The target is ribonuclease H from Bacteria candidate phyla.

Target sequence: MTGKAEIYIDGSSRGNPGPGGIGIYIKAGDDEFRISEPIGSVTNNEAEYQALIRALEEAKRLNLDEILIKTDSSLLANQILGNYRIKSRKIVPLYRRVIKLLSNFRYKILLIPREENRIANNLALNASLTSG

Starting nanobody (both chains are numbered sequentially): QVQLVESVGGLVQPGDSLRLSCAASGPTFGIRRMAWFRQVPGKEREFVSHIDVHGDIKYADSVEGRFTISRDSAKRTVYLQMNTLAPEDTAAYYCAASTWGGNTRLGESDFESWGQGTLVTVSS

Co-folded model of the target and the binder:
Amino acid sequence: MTGKAEIYIDGSSRGNPGPGGIGIYIKAGDDEFRISEPIGSVTNNEAEYQALIRALEEAKRLNLDEILIKTDSSLLANQILGNYRIKSRKIVPLYRRVIKLLSNFRYKILLIPREENRIANNLALNASLTSG
Amino acid sequence: QVQLVESVGGLVQPGDSLRLSCAASGPTFGIRRMAWFRQVPGKEREFVSHIDVHGDIKYADSVEGRFTISRDSAKRTVYLQMNTLAPEDTAAYYCAASTWGGNTRLGESDFESWGQGTLVTVSS
């Protein structure tokens, strides 16, 4: 493992709120990791934050230190980059968790088109379908 | 193609103050921090200070206590207030911007965008 990775994330819910899932695809040199997990009933934005939190926890477990985080969520990206204020009582604690986890890494947040995020999207969708 | 434009520098006397500004324009999405570097002719460019979008600040030891970095988030502008200037502060001052966040390393390689530089001369 090189300590460097590209990390694709997606959070999905069927309804807003509704049954949710997260998808995470990590490319670290020649290694690839996939995570597909149900997360219960959430809004779309909550699902995006939970995907990022889980991805950062996995990046820490893998001893990664330089990460490119790729998301198709404009709202998530702008919130983490400091462009938008966060007022939701449900999102504030998730945001603080993300910022604390990000302090472990040298990182970029990249906003990508949805068609470039297909693996993470499919993992999130599959997880949401197994959600109760 | 982020554009960084420094204010005009100047010629000052020892003990004087000078304030530099740097405005960012163009595709500024993703910029996490802005910094000042300086270069004395014949020497390598050296770190002076940086500030990130959350207000975290670092200074080089040689300027801490004399220089203050600040930013105006609405204008995408960073400032360097330079107090108690000495001849050793004579240099070309460069504004730089980085899309890297997190635990900071203060090297030139962390910064993707650079201004043209502005000369500050402190008379001897």

Every structure and binding outcome described here is a computational prediction, not a measurement.

## Design 1: CDR1 and CDR3

With G30Y and T104V, the modelled interface improves. In CDR1, G30 only grazes the target's L81, whereas Y30 packs against L81, I109 and L110 and hydrogen-bonds to the backbone of L111. In CDR3, V104 rests against the target's R106, where threonine makes no lasting contact. Both changes add nonpolar contact, so either could contribute. This design becomes the parent, the basis for further changes.

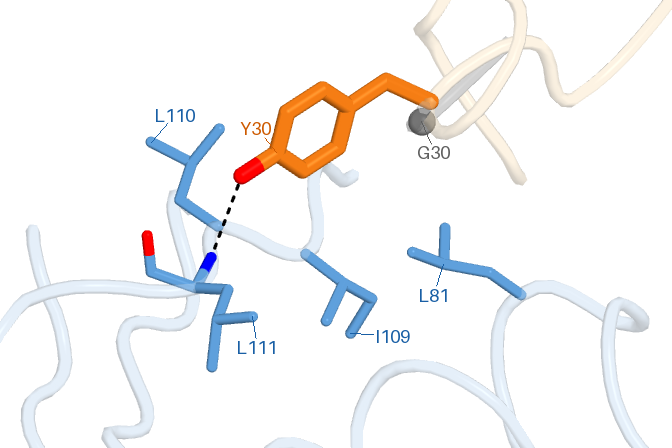
G30Y beside the target's L81, I109, L110 and L111, with the old side chain gray, the new one orange and target residues blue. Throughout, dashed lines are the polar contacts of just the one model drawn; some don't hold up in repeat predictions, and the text doesn't count them.

## Design 2: Positions 30, 101 and 110

Combining Y30G, G101P and D110E is predicted to diminish binding sharply, and no reliable pose emerges. The tyrosine's contacts are removed, and proline, which lacks an amide hydrogen, may disrupt the backbone hydrogen bond between G101 and the target's Y107. Glutamate lengthens the side chain that forms a salt bridge with the target's R106. The individual effects cannot be separated, and the parent stays.

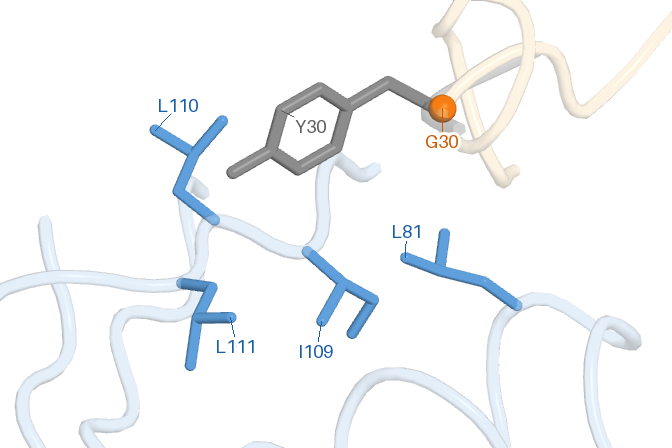
Y30G laid onto the parent's pose, near the target's L81, I109, L110 and L111.

## Design 3: Position 54

H54F leaves the modelled interaction about as strong as before. In CDR2, H54 hydrogen-bonds to the target's Y95 and packs on I99, while phenylalanine keeps only the packing. Either the bond is worth little or the more hydrophobic ring compensates. The change is not adopted here.

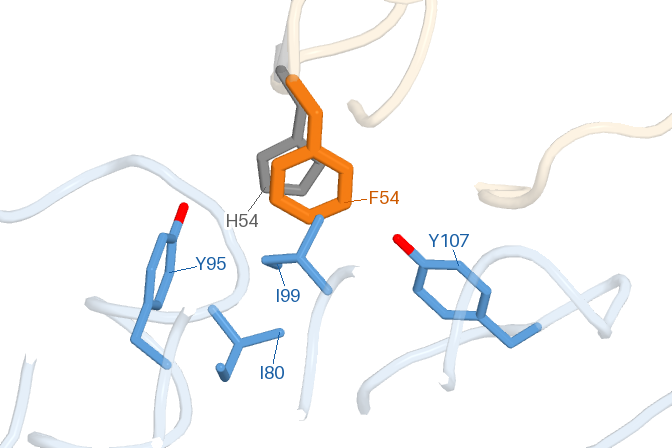
H54F with the target's I80, Y95, I99 and Y107.

## Design 4: Positions 101 and 105

Under G101P and R105S, the modelled interface deteriorates severely, leaving no dependable pose. Serine removes a positive charge near the target's R106, which ought to ease repulsion. Suspicion therefore falls on proline and its effect on backbone pairing with the target's Y107, though it is not tested alone. Neither change is kept.

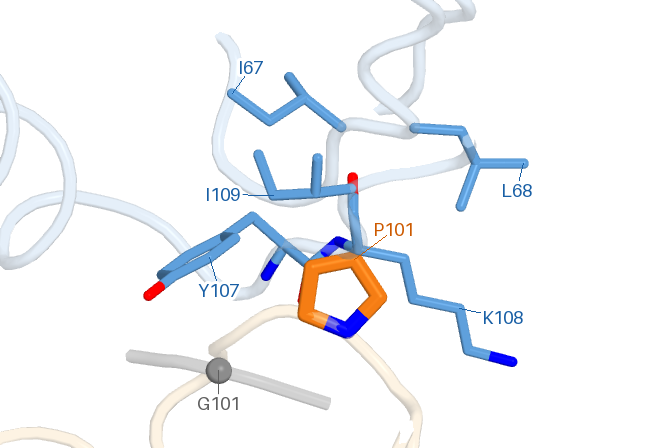
G101P laid onto the parent's pose, with the target's I67, L68, Y107, K108 and I109.

## Design 5: Position 101

The modelled interaction gets weaker with G101M. Methionine preserves the backbone bond to the target's Y107 and adds packing on L81 and Y107. Elsewhere, however, the binder's F29 loses contact with the target's N78, Y30 with I109, and R32 its hydrogen bond to the I80 backbone. The added bulk seems to displace CDR1, so glycine stays.

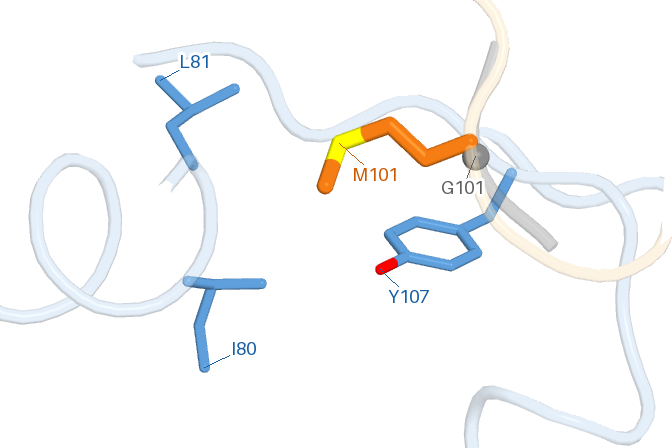
G101M beside the target's I80, L81 and Y107.

## Design 6: CDR1 and CDR2

Together, F29Q, R32L and H54F are predicted to boost binding greatly. Q29 gives up phenylalanine's packing on the target's N78 and L81 but retains the backbone hydrogen bond to N83. L32 still packs on the target's L81 and Y107, without arginine's hydrogen bonds to Y107 and the I80 backbone. F54 again touches I99.

Since H54F alone makes little difference, the gain probably involves CDR1. Leucine may suit this nonpolar patch because it avoids burying a charge, but its effect is not isolated. All three changes enter the new parent.

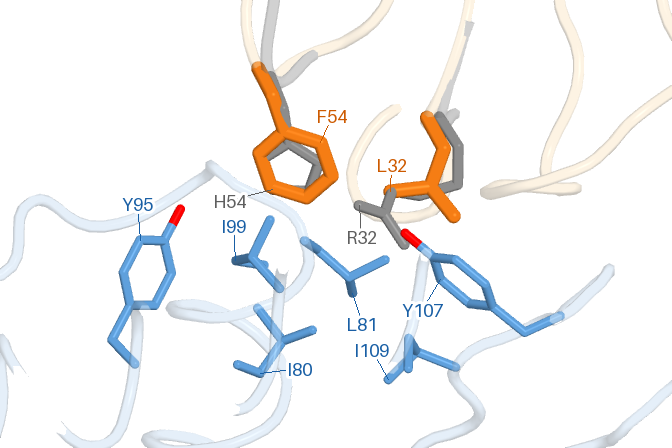
R32L and H54F with the target's I80, L81, Y95, I99, Y107 and I109.

## Design 7: Position 30

Y30E makes the modelled interaction weaker. Glutamate merely brushes the target's L81, I109, L110 and L111, so the tyrosine's packing and its hydrogen bond to L111 are lost. A carboxylate is probably a poor substitute for a broad ring among aliphatic side chains. Y30 is retained.

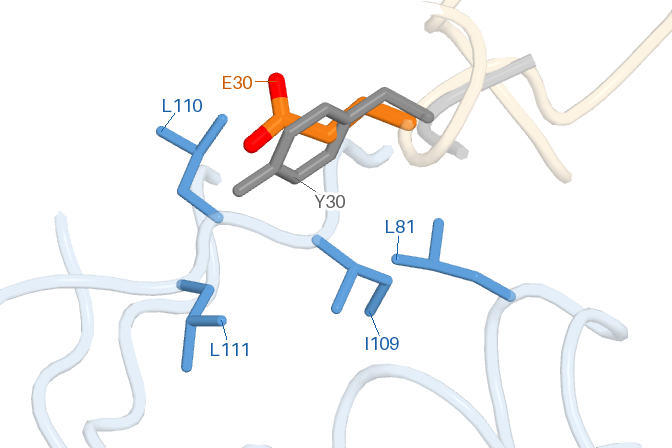
Y30E next to the target's L81, I109, L110 and L111.

## Design 8: Position 101

With G101N, predicted binding is essentially unchanged. Asparagine maintains the backbone bond to the target's Y107 and adds packing and a further hydrogen bond to that residue. A compact polar side chain apparently fits, although its extra contacts bring no clear benefit. The parent keeps glycine.

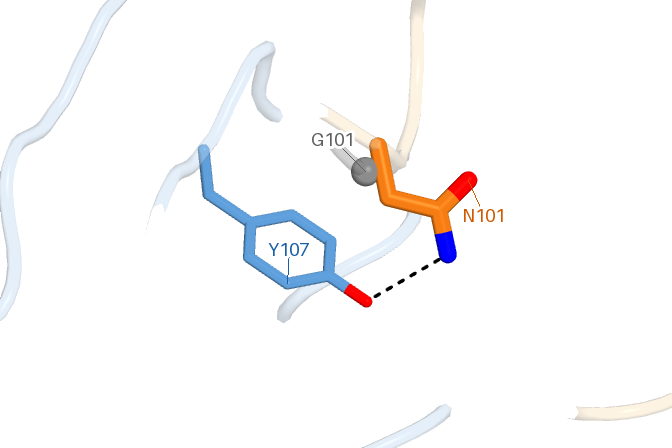
G101N beside the target's Y107.

## Design 9: Positions 29, 32 and 101

The modelled interface deteriorates drastically after Q29N, L32F and G101W, and no trustworthy pose is found. Asparagine shortens the residue whose backbone bonds to the target's N83. The other changes put aromatic rings at positions that both meet the target's Y107, so crowding is a plausible cause. All three are discarded.

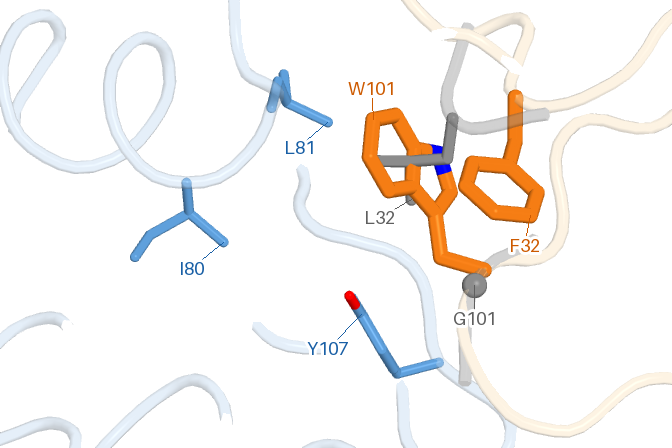
G101W and L32F with the target's I80, L81 and Y107.

## Design 10: Position 32

L32W is predicted to diminish binding greatly. Tryptophan reaches the target's I80 and I109 as well as L81 and Y107, while the binder's Y30 loses its hold on I109. The large ring may intrude on space that its neighbor uses better, so touching more residues need not mean a better fit. Leucine remains.

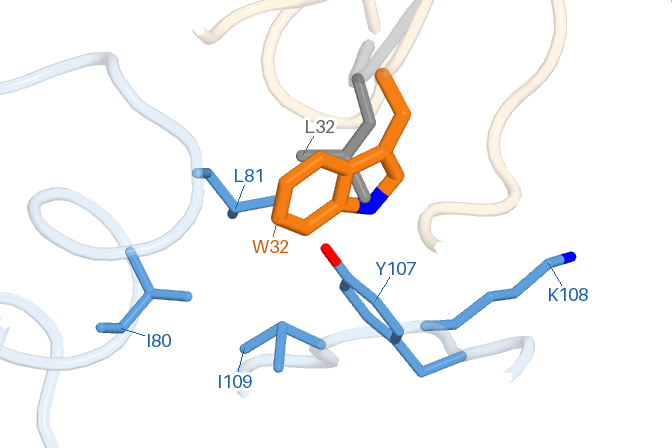
L32W among the target's I80, L81, Y107, K108 and I109.

## Design 11: Positions 30, 101 and 110

With Y30F, G101R and D110R, the modelled interaction gets far weaker, and the binder has no well-defined pose. F30 lacks the hydroxyl that can bond to the target's L111 backbone, R101 adds bulk beside Y107, and R110 replaces a salt bridge to R106 with a like charge. Any of these could matter, and none is carried forward.

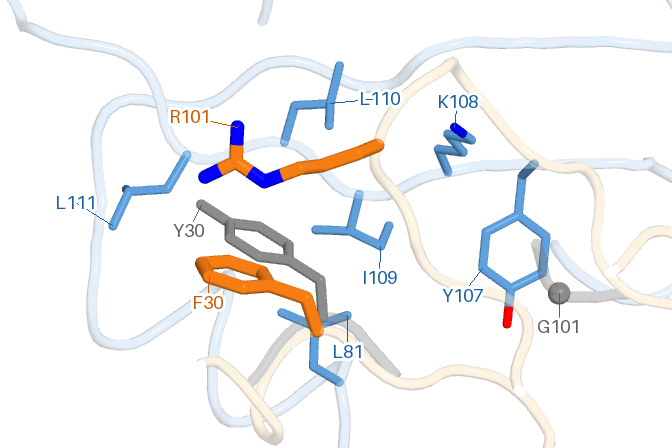
Y30F and G101R laid onto the parent's pose, with the target's L81, Y107, K108, I109, L110 and L111.

## Design 12: Position 101

G101I alone makes the modelled interface deteriorate severely. There is no reliable pose to inspect, but isoleucine branches right beside the backbone and may obstruct pairing with the target's Y107. That would fit the tolerance of asparagine and the milder penalty for flexible methionine. The parent is unchanged.

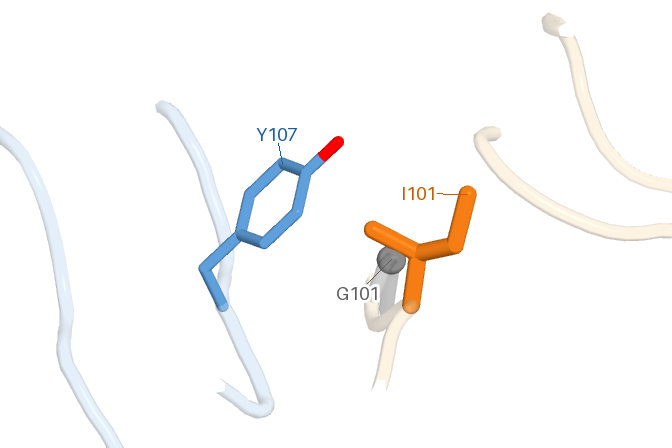
G101I beside the target's Y107.

## Design 13: Positions 32, 100 and 110

A large drop in predicted binding follows L32M, W100L and D110Y. M32 keeps leucine's partners. In CDR3, W100 spans the target's E66, L68, R106, Y107 and K108, but L100 no longer reaches E66 or L68. Y110 forfeits the salt bridge to R106. The pose shifts, moving the binder's R105 away from R106 and breaking T99's hydrogen bond to the target's K108. The CDR3 losses are the likelier cause, and the design is set aside.

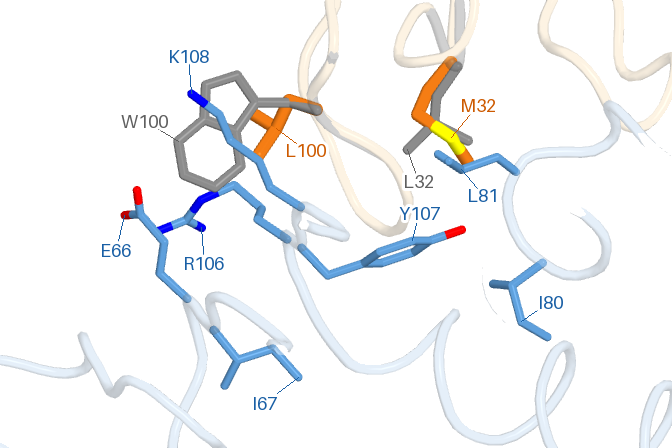
W100L and L32M with the target's E66, I67, I80, L81, R106, Y107 and K108.

## Design 14: Position 105

R105G is predicted to boost binding. The binder's arginine sits near the target's like-charged R106, while glycine makes no steady contact. Nearby, N103 gains packing on the target's F105, and V104 regains it on R106. Less repulsion or more flexibility may let CDR3 settle, even though the salt bridges from the binder's D110 to R106 and E112 to K108 disappear. This design becomes the parent.

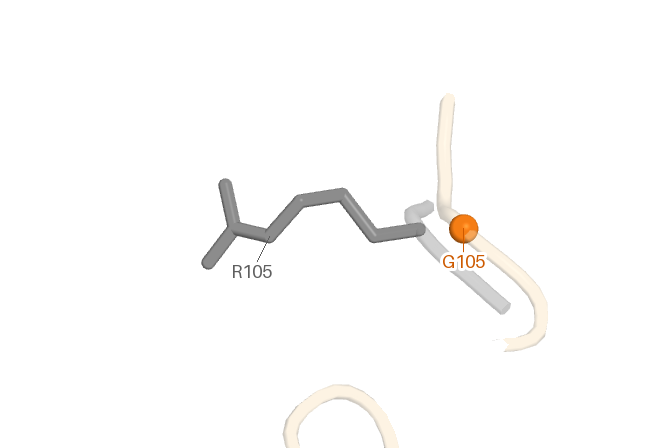
R105G, with no target residue close enough to be drawn.

## Design 15: Positions 99, 101 and 104

T99P, G101L and V104G make the modelled interaction much weaker, with no credible pose. Proline removes the hydroxyl at a position that hydrogen-bonds to the target's K108, leucine may crowd Y107, and glycine cannot replace valine's packing on R106. Their separate costs are unknown, and the parent stands.

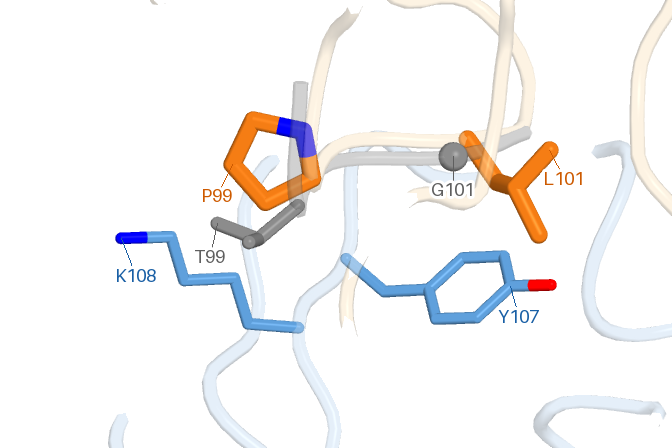
G101L and T99P with the target's Y107 and K108.

## What the predictions favor

Design 14 is the best overall, with a confidently modelled interface and far stronger predicted binding than the starting nanobody. It carries F29Q, G30Y, R32L, H54F, T104V and R105G.

Final sequence: QVQLVESVGGLVQPGDSLRLSCAASGPTQYILRMAWFRQVPGKEREFVSHIDVFGDIKYADSVEGRFTISRDSAKRTVYLQMNTLAPEDTAAYYCAASTWGGNVGLGESDFESWGQGTLVTVSS

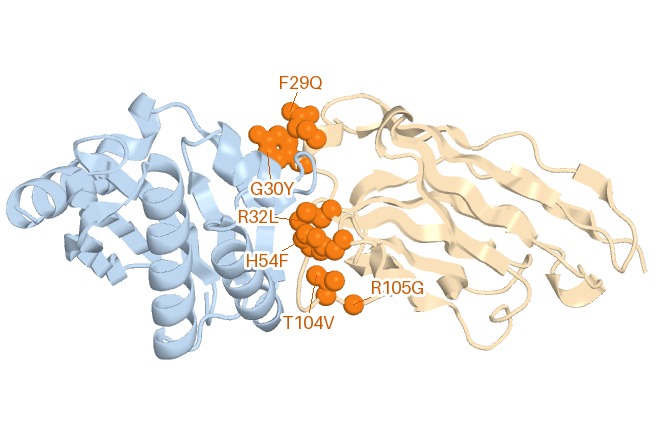
The final complex, with the target pale blue, the binder pale orange and side chains that differ from the start as orange spheres.

The predictions favor covering the target's helix residue L81 and its strand from R106 to L111. In CDR1, that means tyrosine at 30, offering both a ring and a hydrogen bond, and a medium-sized nonpolar residue such as leucine at 32. Position 29 bonds to the target's N83 through its backbone and needs no ring. In CDR2, V53 meets the target's L81 and G82, and either histidine or phenylalanine at 54 covers I99.

In CDR3, the favored design keeps T99 bonded to the target's K108 and the broad W100 lying across E66, L68 and the strand. Glycine or asparagine at 101 preserves backbone pairing with Y107. N103 pairs with the target's F105, V104 packs on R106, and glycine is preferred at 105. The salt bridges from 110 and 112 appear dispensable in that setting.

The predictions argue against glutamate at 30, tryptophan at 32, bulky residues or probably proline at 101, and arginine at 105 beside the target's R106.